Target, the flagellar secretion chaperone FliS from Pseudomonadota: MFTPFHSRSANAYKVVGIETGIPQADPHTLVNMLFEGLLQQIGAARSALARGDIKAKCKHIVSAVRLLEEGLKGGLNHSAGGTLAQTLQDIYDFCEMRLTQANVRNDDRMLDEVRQVIEPIADAWKRIGGAVPVPERVM

Starting nanobody, numbered sequentially along its chain: QLQLVESGGGLVQAGGSMRLSCAASGTIDIVFNGWHRQAPGKQRELVAKIDPYGLYYDDSVKGRFTISRDNTKNTVYLQMNSLKVEDTAVYYCAAVEFGGGARAYWGQGTQVTVSS

Modelled complex:
């Protein structure tokens, strides 16, 4: 009954490293880059849709779905994260579904809905990684 | 409002072990907990964290320290083994409450002193 949990985490970091060319970035930075990349692709899809460029819109949505599925979802560590990891997986599954629906329907409001879900999570992640304010109290 | 209460610090001989605890009051939506430390004359540094993507340990503590979480108690632990004099520091726990504003919280700090 052996499951190599580290293999799943390594795959997520490998995906980010290949796409960004930053193979030595720490694990927190890699996840932050996945969130930033996802938001960038959603924004690019919205811009392409607004100007009627359906090919570009599709390309950006496909990239966003890949970042969700292979990066953010594929990198989850359910042993370490417990129920919170499952909550995030459910959120990512919802976002993948909505992006796919937005792509079929050319629906900017669904793209914006996904942004509204992801942005607070991405912001929280950035804060955890060392942006957490240091107390001013001196002992 | 979330409050973090640290416990377990104190004096220990080099080579010894110590377990720090950080209990969160009032919320069940803790996204992640981490431990930082600040040695005399040094900047605060991340020692270990646990989040939905895995565990992180600073290179100086890998293999000696273990972070774990008990979700039923809203408590995060730092088990410190094979302690060295250079581990002497004030240890702070940190947590992020997931939801609306993603607020971040810090404990008051607990002194760990490793004597040779």
């Amino acid at each position: 009954m052996f499951t190599p949990f580290h293999s799943r985490s390594a795959n997520a970091y490998k995906v980010v490293g290949i796409e960004t060319g930053i193979p030595q970035a720490d694990p927190h930075t890699l996840v932050n880059m996945l969130f930033e990349g996802l938001l960038q692709q959603i924004g690019a899809a919205r811009s392409a849709l607004a100007r009627g460029d359906i090919k570009a819109k599709c390309k950006h949505i496909v990239s966003a779905v890949r970042l969700l599925e292979e990066g953010l979802k594929g990198g989850l560590n359910h042993s370490a994260g417990g129920t919170l990891a499952q909550t995030l997986q459910d959120i990512y599954d919802f976002c993948e579904m909505r992006l796919t629906q937005a792509n079929v329907r050319n629906d900017d409001r669904m793209l914006d809905e996904v942004r509204q879900v992801i942005e607070p999570i991405a912001d929280a992640w950035k804060r955890i990684g060392g942006a957490v304010p240091v107390p001013e109290r001196v002992m | 409002q979330l409050q973090l209460v640290e416990s377990g610090g104190g004096l220990v001989q080099a080579g010894g072990s110590m377990r720090l605890s950080c209990a969160a009051s009032g919320t069940i939506d803790i996204v992640f907990n981490g431990w930082h430390r600040q040695a005399p004359g040094k900047q605060r540094e991340l020692v270990a964290k646990i989040d939905p993507y895995g565990l992180y340990y600073d290179d100086s503590v890998k293999g000696r320290f273990t972070i774990s979480r008990d979700n039923t108690k809203n408590t995060v632990y730092l088990q410190m083994n094979s302690l060295k004099v250079e581990d002497t520091a004030v240890y702070y726990c940190a947590a992020v409450e997931f939801g609306g504003g993603a607020r971040a919280y810090w404990g008051q700090g607990t002194q760990v002193t490793v004597s040779s």

All structures and outcomes here are computed predictions, and real binding may differ.

Q: The nanobody's K49, in CDR2, rests against H28 of FliS and hydrogen-bonds to it. What does K49→L do?

A: The design scores below the starting sequence, which remains the reference, meaning the best design so far. Its placement on FliS is uncertain, but leucine's side chain cannot form a hydrogen bond, which may explain the drop.

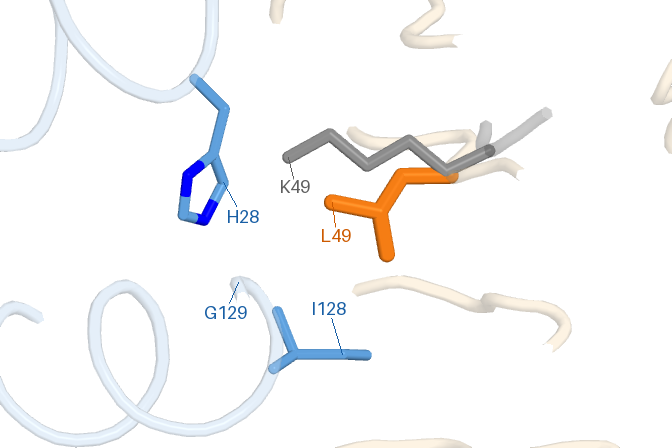
K49→L near FliS H28 and I128, with the old side chain gray, the new one orange and target residues blue. Throughout, dashed lines are the polar contacts of just the one model drawn; the text counts only contacts that most of the models share.

Q: In CDR2, Y53 nestles among FliS V31, L72, G75, L76 and W125, hydrogen-bonding to the target's Y92 and L72 backbone. In CDR3, V96 touches FliS I128. How does Y53→G + V96→A fare?

A: The predicted loss is large, and no reliable binding position emerges. Both swaps remove nonpolar surface, and glycine also gives up tyrosine's hydrogen bonds, so either could contribute.

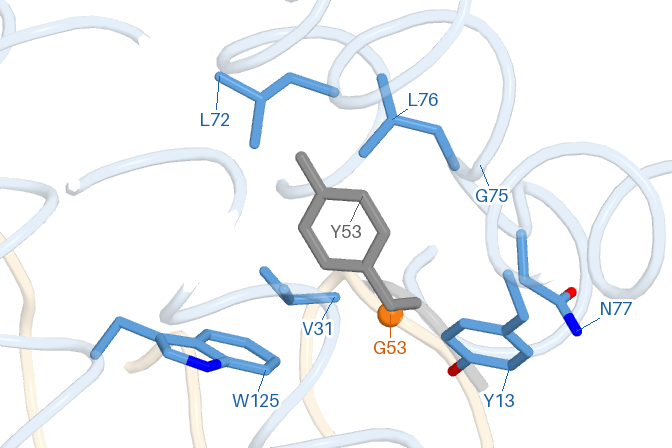
Y53→G overlaid on the reference pose, near FliS V31, L72, L76 and W125.

Q: Y53→F + A102→E keeps that ring without its hydroxyl and replaces a CDR3 alanine touching FliS A124. What happens?

A: The modelled interaction gets weaker, with no dependable pose. Losing the hydroxyl's bonds could be responsible, as could bringing a charge up to a nonpolar patch.

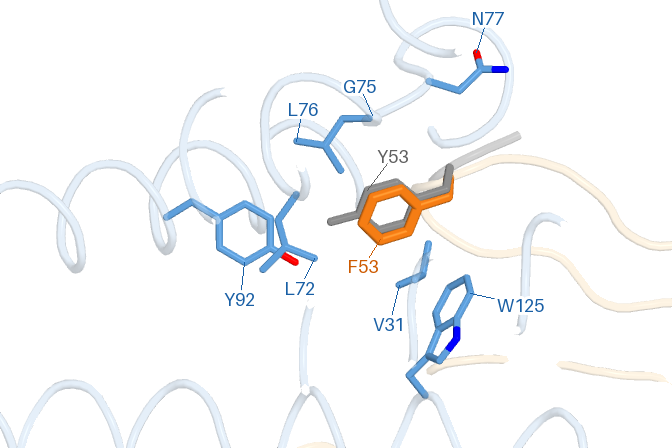
Y53→F among FliS L72, L76, Y92 and W125.

Q: G54 in CDR2 only grazes FliS N77 and A80. What comes of G54→L?

A: This design is inferior by the score and cannot be placed with confidence. The loop may need glycine's small size or its freedom to adopt unusual backbone angles.

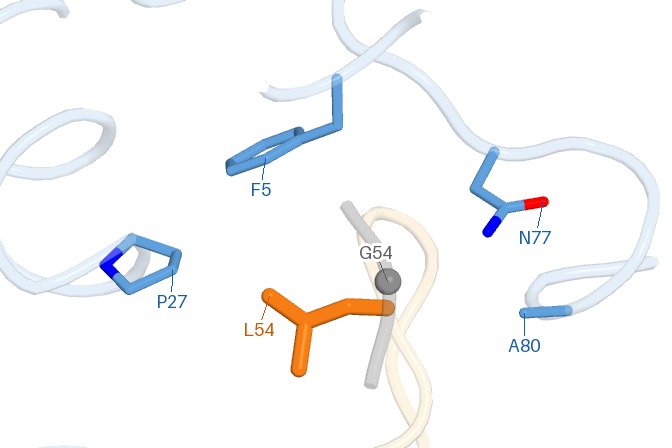
G54→L with FliS F5, P27, N77 and A80.

Q: The nanobody's D51 lies against FliS W125, which also borders the pocket around the CDR2 tyrosine. How about D51→W + Y53→S?

A: It scores far below the reference, and the arrangement of the complex is unresolved. Serine probably leaves the pocket empty, while tryptophan may crowd the loop.

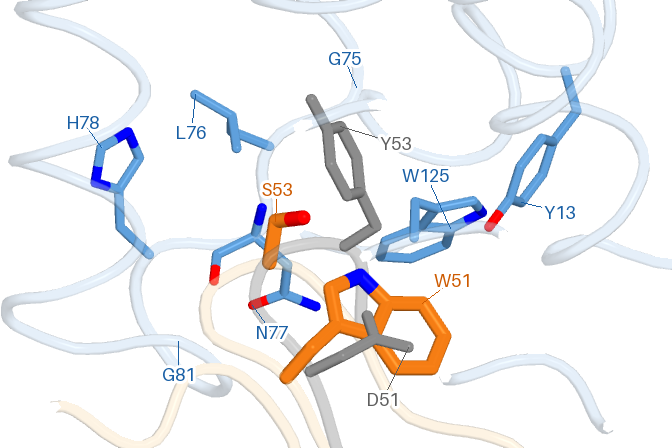
D51→W + Y53→S overlaid on the reference pose, near FliS G75, L76, N77 and W125.

Q: The nanobody's own V31, in CDR1, touches FliS L84, and its V96 touches FliS I128. What follows from V31→I + V96→I?

A: A predicted gain makes this the new reference. The pose shifts: I31 reaches FliS L84 and L88, I96 spans FliS A124, W125 and I128, and the nanobody's A102 moves from FliS A124 to I121. Isoleucine keeps valine's branching and adds a carbon, which plausibly fills space against these helices, though neither swap can be credited alone.

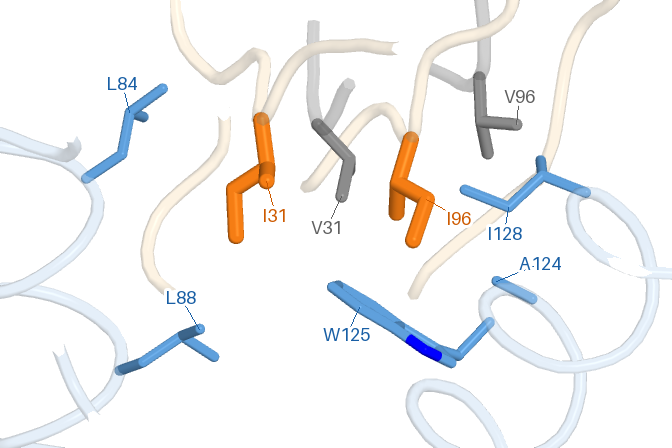
V31→I + V96→I with FliS L84, L88, A124, W125 and I128.

Q: Back in CDR2, G54 still skims FliS N77 and A80. What does G54→D bring?

A: The modelled interaction weakens. D54 meets FliS P27, the nanobody's Y53 adds contact with FliS F5 and a backbone hydrogen bond to FliS R8, and its F98 reaches FliS T87. These additions don't explain the loss. As with leucine, giving up glycine may strain the loop.

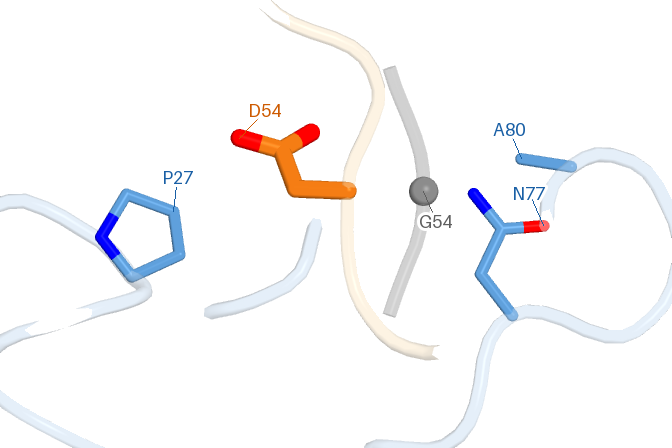
G54→D beside FliS P27, N77 and A80.

Q: D51→N + G54→M neutralizes the aspartate against FliS W125 and puts a long side chain on the glycine near FliS N77 and A80. Where does it land?

A: It scores far below the reference, without a trustworthy pose. The result fits a preference for glycine at position 54, although the missing charge at 51 may matter too.

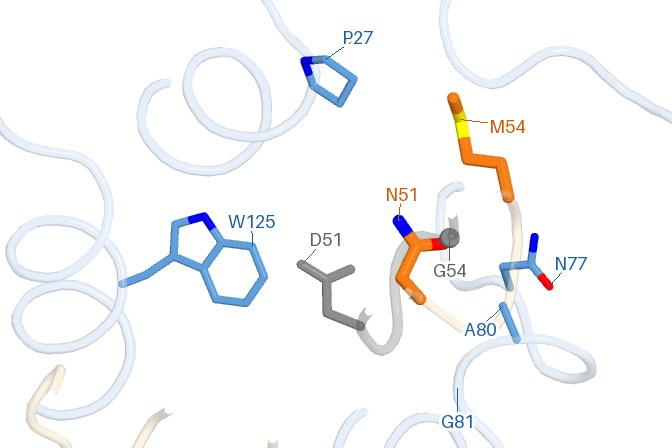
D51→N + G54→M overlaid on the reference pose, near FliS P27, N77, A80 and W125.

Q: Y56 in CDR2 leans on FliS P27. What is the effect of Y56→N?

A: The result is a predicted loss. N56 only brushes that proline. Aromatic rings often stack well against proline, and a small amide probably cannot supply the same contact in this pose.

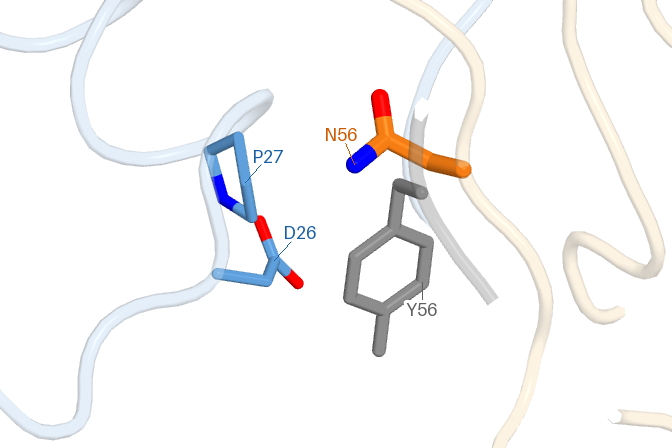
Y56→N beside FliS D26 and P27.

Q: P52 in CDR2 sits against FliS L84, A85 and L88, and its backbone hydrogen-bonds to that of FliS N77. How does P52→G compare?

A: The modelled interaction gets much stronger, and this design becomes the reference. G52 keeps the backbone bond while shedding proline's side-chain contacts. In CDR1, I30 now meets FliS L84, and F32 gains FliS H28 and W125. Removing the rigid ring may let the neighboring loops settle more closely onto the target.

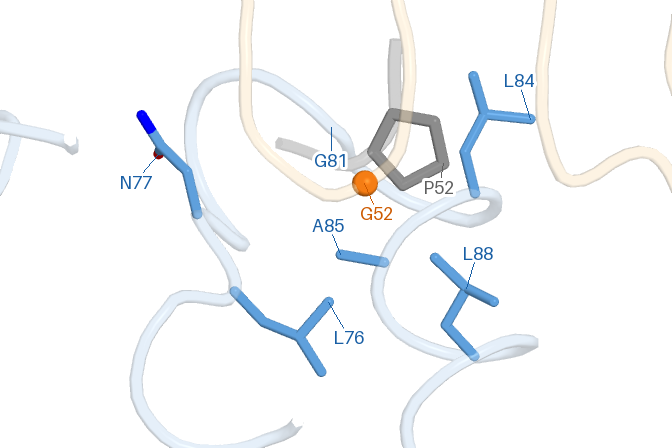
P52→G with FliS N77, L84, A85 and L88.

Q: The nanobody's D51 contacts FliS W125, while its I96 covers FliS A124, W125 and I128. What about D51→V + I96→Y?

A: By the score it is far inferior, and where it would sit is unclear. Tyrosine may be too bulky for isoleucine's space, and valine cannot make the polar interactions with which aspartate often shapes a turn.

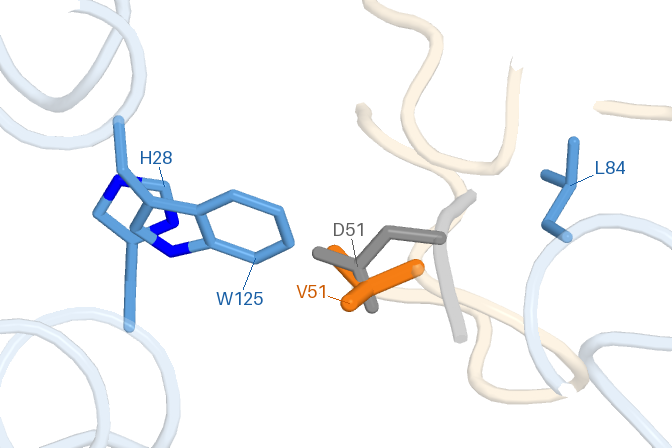
D51→V overlaid on the reference pose, near FliS H28, L84 and W125.

Q: The nanobody's F32 touches FliS H28, W125 and I128, while its Y56 no longer has a consistent target contact. What does F32→L + Y56→D do?

A: It scores above the reference, and both swaps carry forward. L32 keeps FliS W125 and I128 but releases H28, which D56 lightly brushes. The nanobody's A94 also loses FliS I128. The contacts offer no clear explanation, though leucine may fit more comfortably, and the tyrosine may be dispensable once it has left FliS P27.

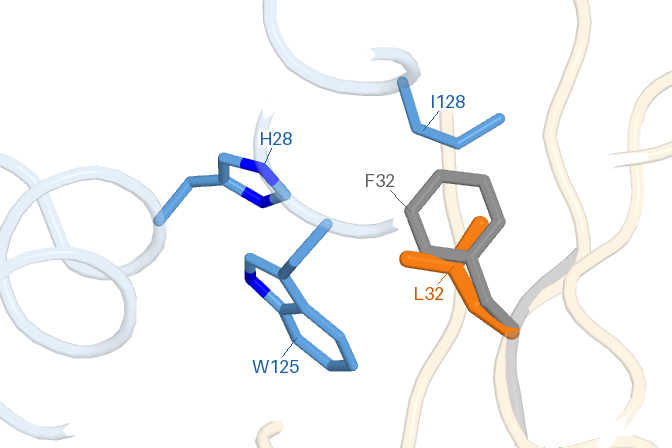
F32→L with FliS H28, W125 and I128.

Q: The nanobody's K49 still lies along FliS H28 and hydrogen-bonds to it. What happens with K49→P?

A: A large predicted loss follows, with no reliable placement. Like leucine, proline forfeits the hydrogen bond, and it may also distort the strand leading into the CDR2 loop.

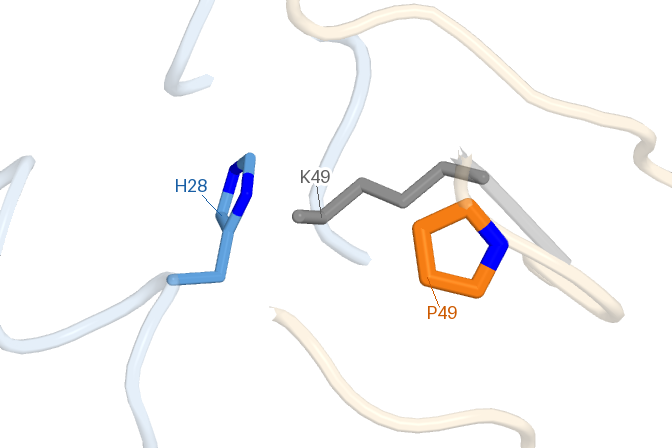
K49→P overlaid on the reference pose, beside FliS H28.

Q: In CDR2, G52 bonds to the backbone of FliS N77, and Y53 keeps its hydrogen bonds in a pocket that now includes FliS L88. How does G52→L + Y53→W turn out?

A: The modelled interaction becomes much weaker, and the pose is uncertain. Added bulk at either position could crowd the loop, and tryptophan is unlikely to reproduce tyrosine's hydrogen bonds.

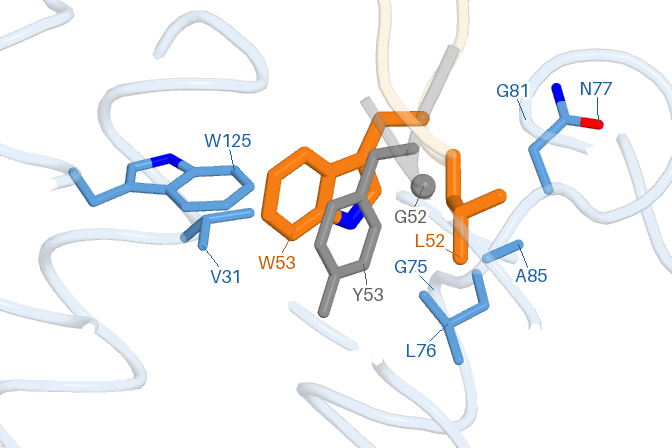
G52→L + Y53→W overlaid on the reference pose, near FliS V31, L76, N77 and W125.

Q: F98 in CDR3 rests on FliS I91, V117 and I121. What comes of F98→V?

A: The design is superior by the score and becomes the reference. V98 retains FliS I91 and I121 but loses V117, while the nanobody's I31 trades FliS I121 for W125. A compact nonpolar side chain may cover enough of this patch while letting CDR1 settle differently.

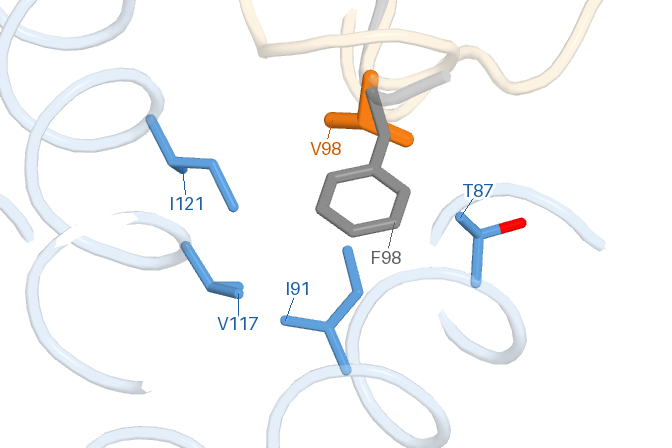
F98→V with FliS T87, I91, V117 and I121.

The best design overall carries V31→I + F32→L + P52→G + Y56→D + V96→I + F98→V. It scores far above the start, and its interface is predicted with confidence.

Final sequence: QLQLVESGGGLVQAGGSMRLSCAASGTIDIILNGWHRQAPGKQRELVAKIDGYGLDYDDSVKGRFTISRDNTKNTVYLQMNSLKVEDTAVYYCAAIEVGGGARAYWGQGTQVTVSS

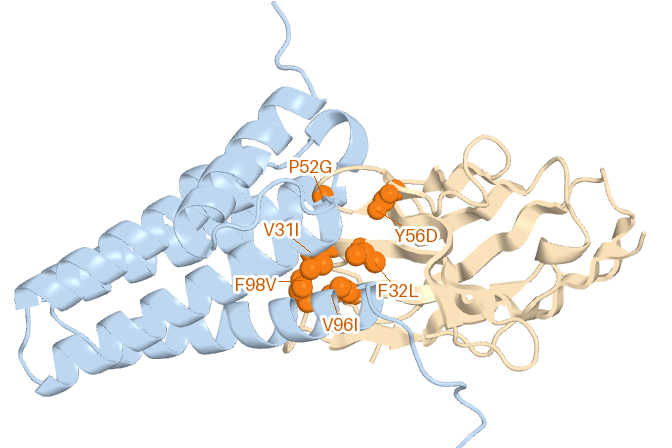
The final complex, with FliS pale blue, the nanobody pale orange and side chains that differ from the start as orange spheres.

The predictions favor a binder anchored by tyrosine at position 53, with its ring among FliS V31, L72, G75, L76, L88 and W125 and hydrogen bonds to the target's Y92 and L72 backbone. Every design replacing it scores lower, although each also carries another swap, and the same holds for the binder's D51 against FliS W125. Single swaps support glycine on both sides of the tyrosine, at 52 and 54, and lysine at 49 facing FliS H28.

Against the nonpolar faces of the FliS helices, the predictions favor moderately sized, branched side chains. The binder's I31 meets FliS T87, L88 and W125, its L32 and I96 share FliS W125 and I128, and its V98 covers FliS I91 and I121. Position 56 seems to depend on context, with tyrosine preferred to asparagine while it reaches FliS P27, and aspartate accepted later. The unchanged framework also takes part in the modelled interface, where H36, R44 and R69 hydrogen-bond to FliS I128, V132 and T83, respectively.

The changes to avoid, by these predictions, are leucine or proline at 49, a rigid proline at 52, added side chains at 54, and combinations that disturb D51 or Y53. FliS appears to suit a tyrosine on a glycine-flanked loop, supported by compact hydrophobic residues in CDR1 and CDR3.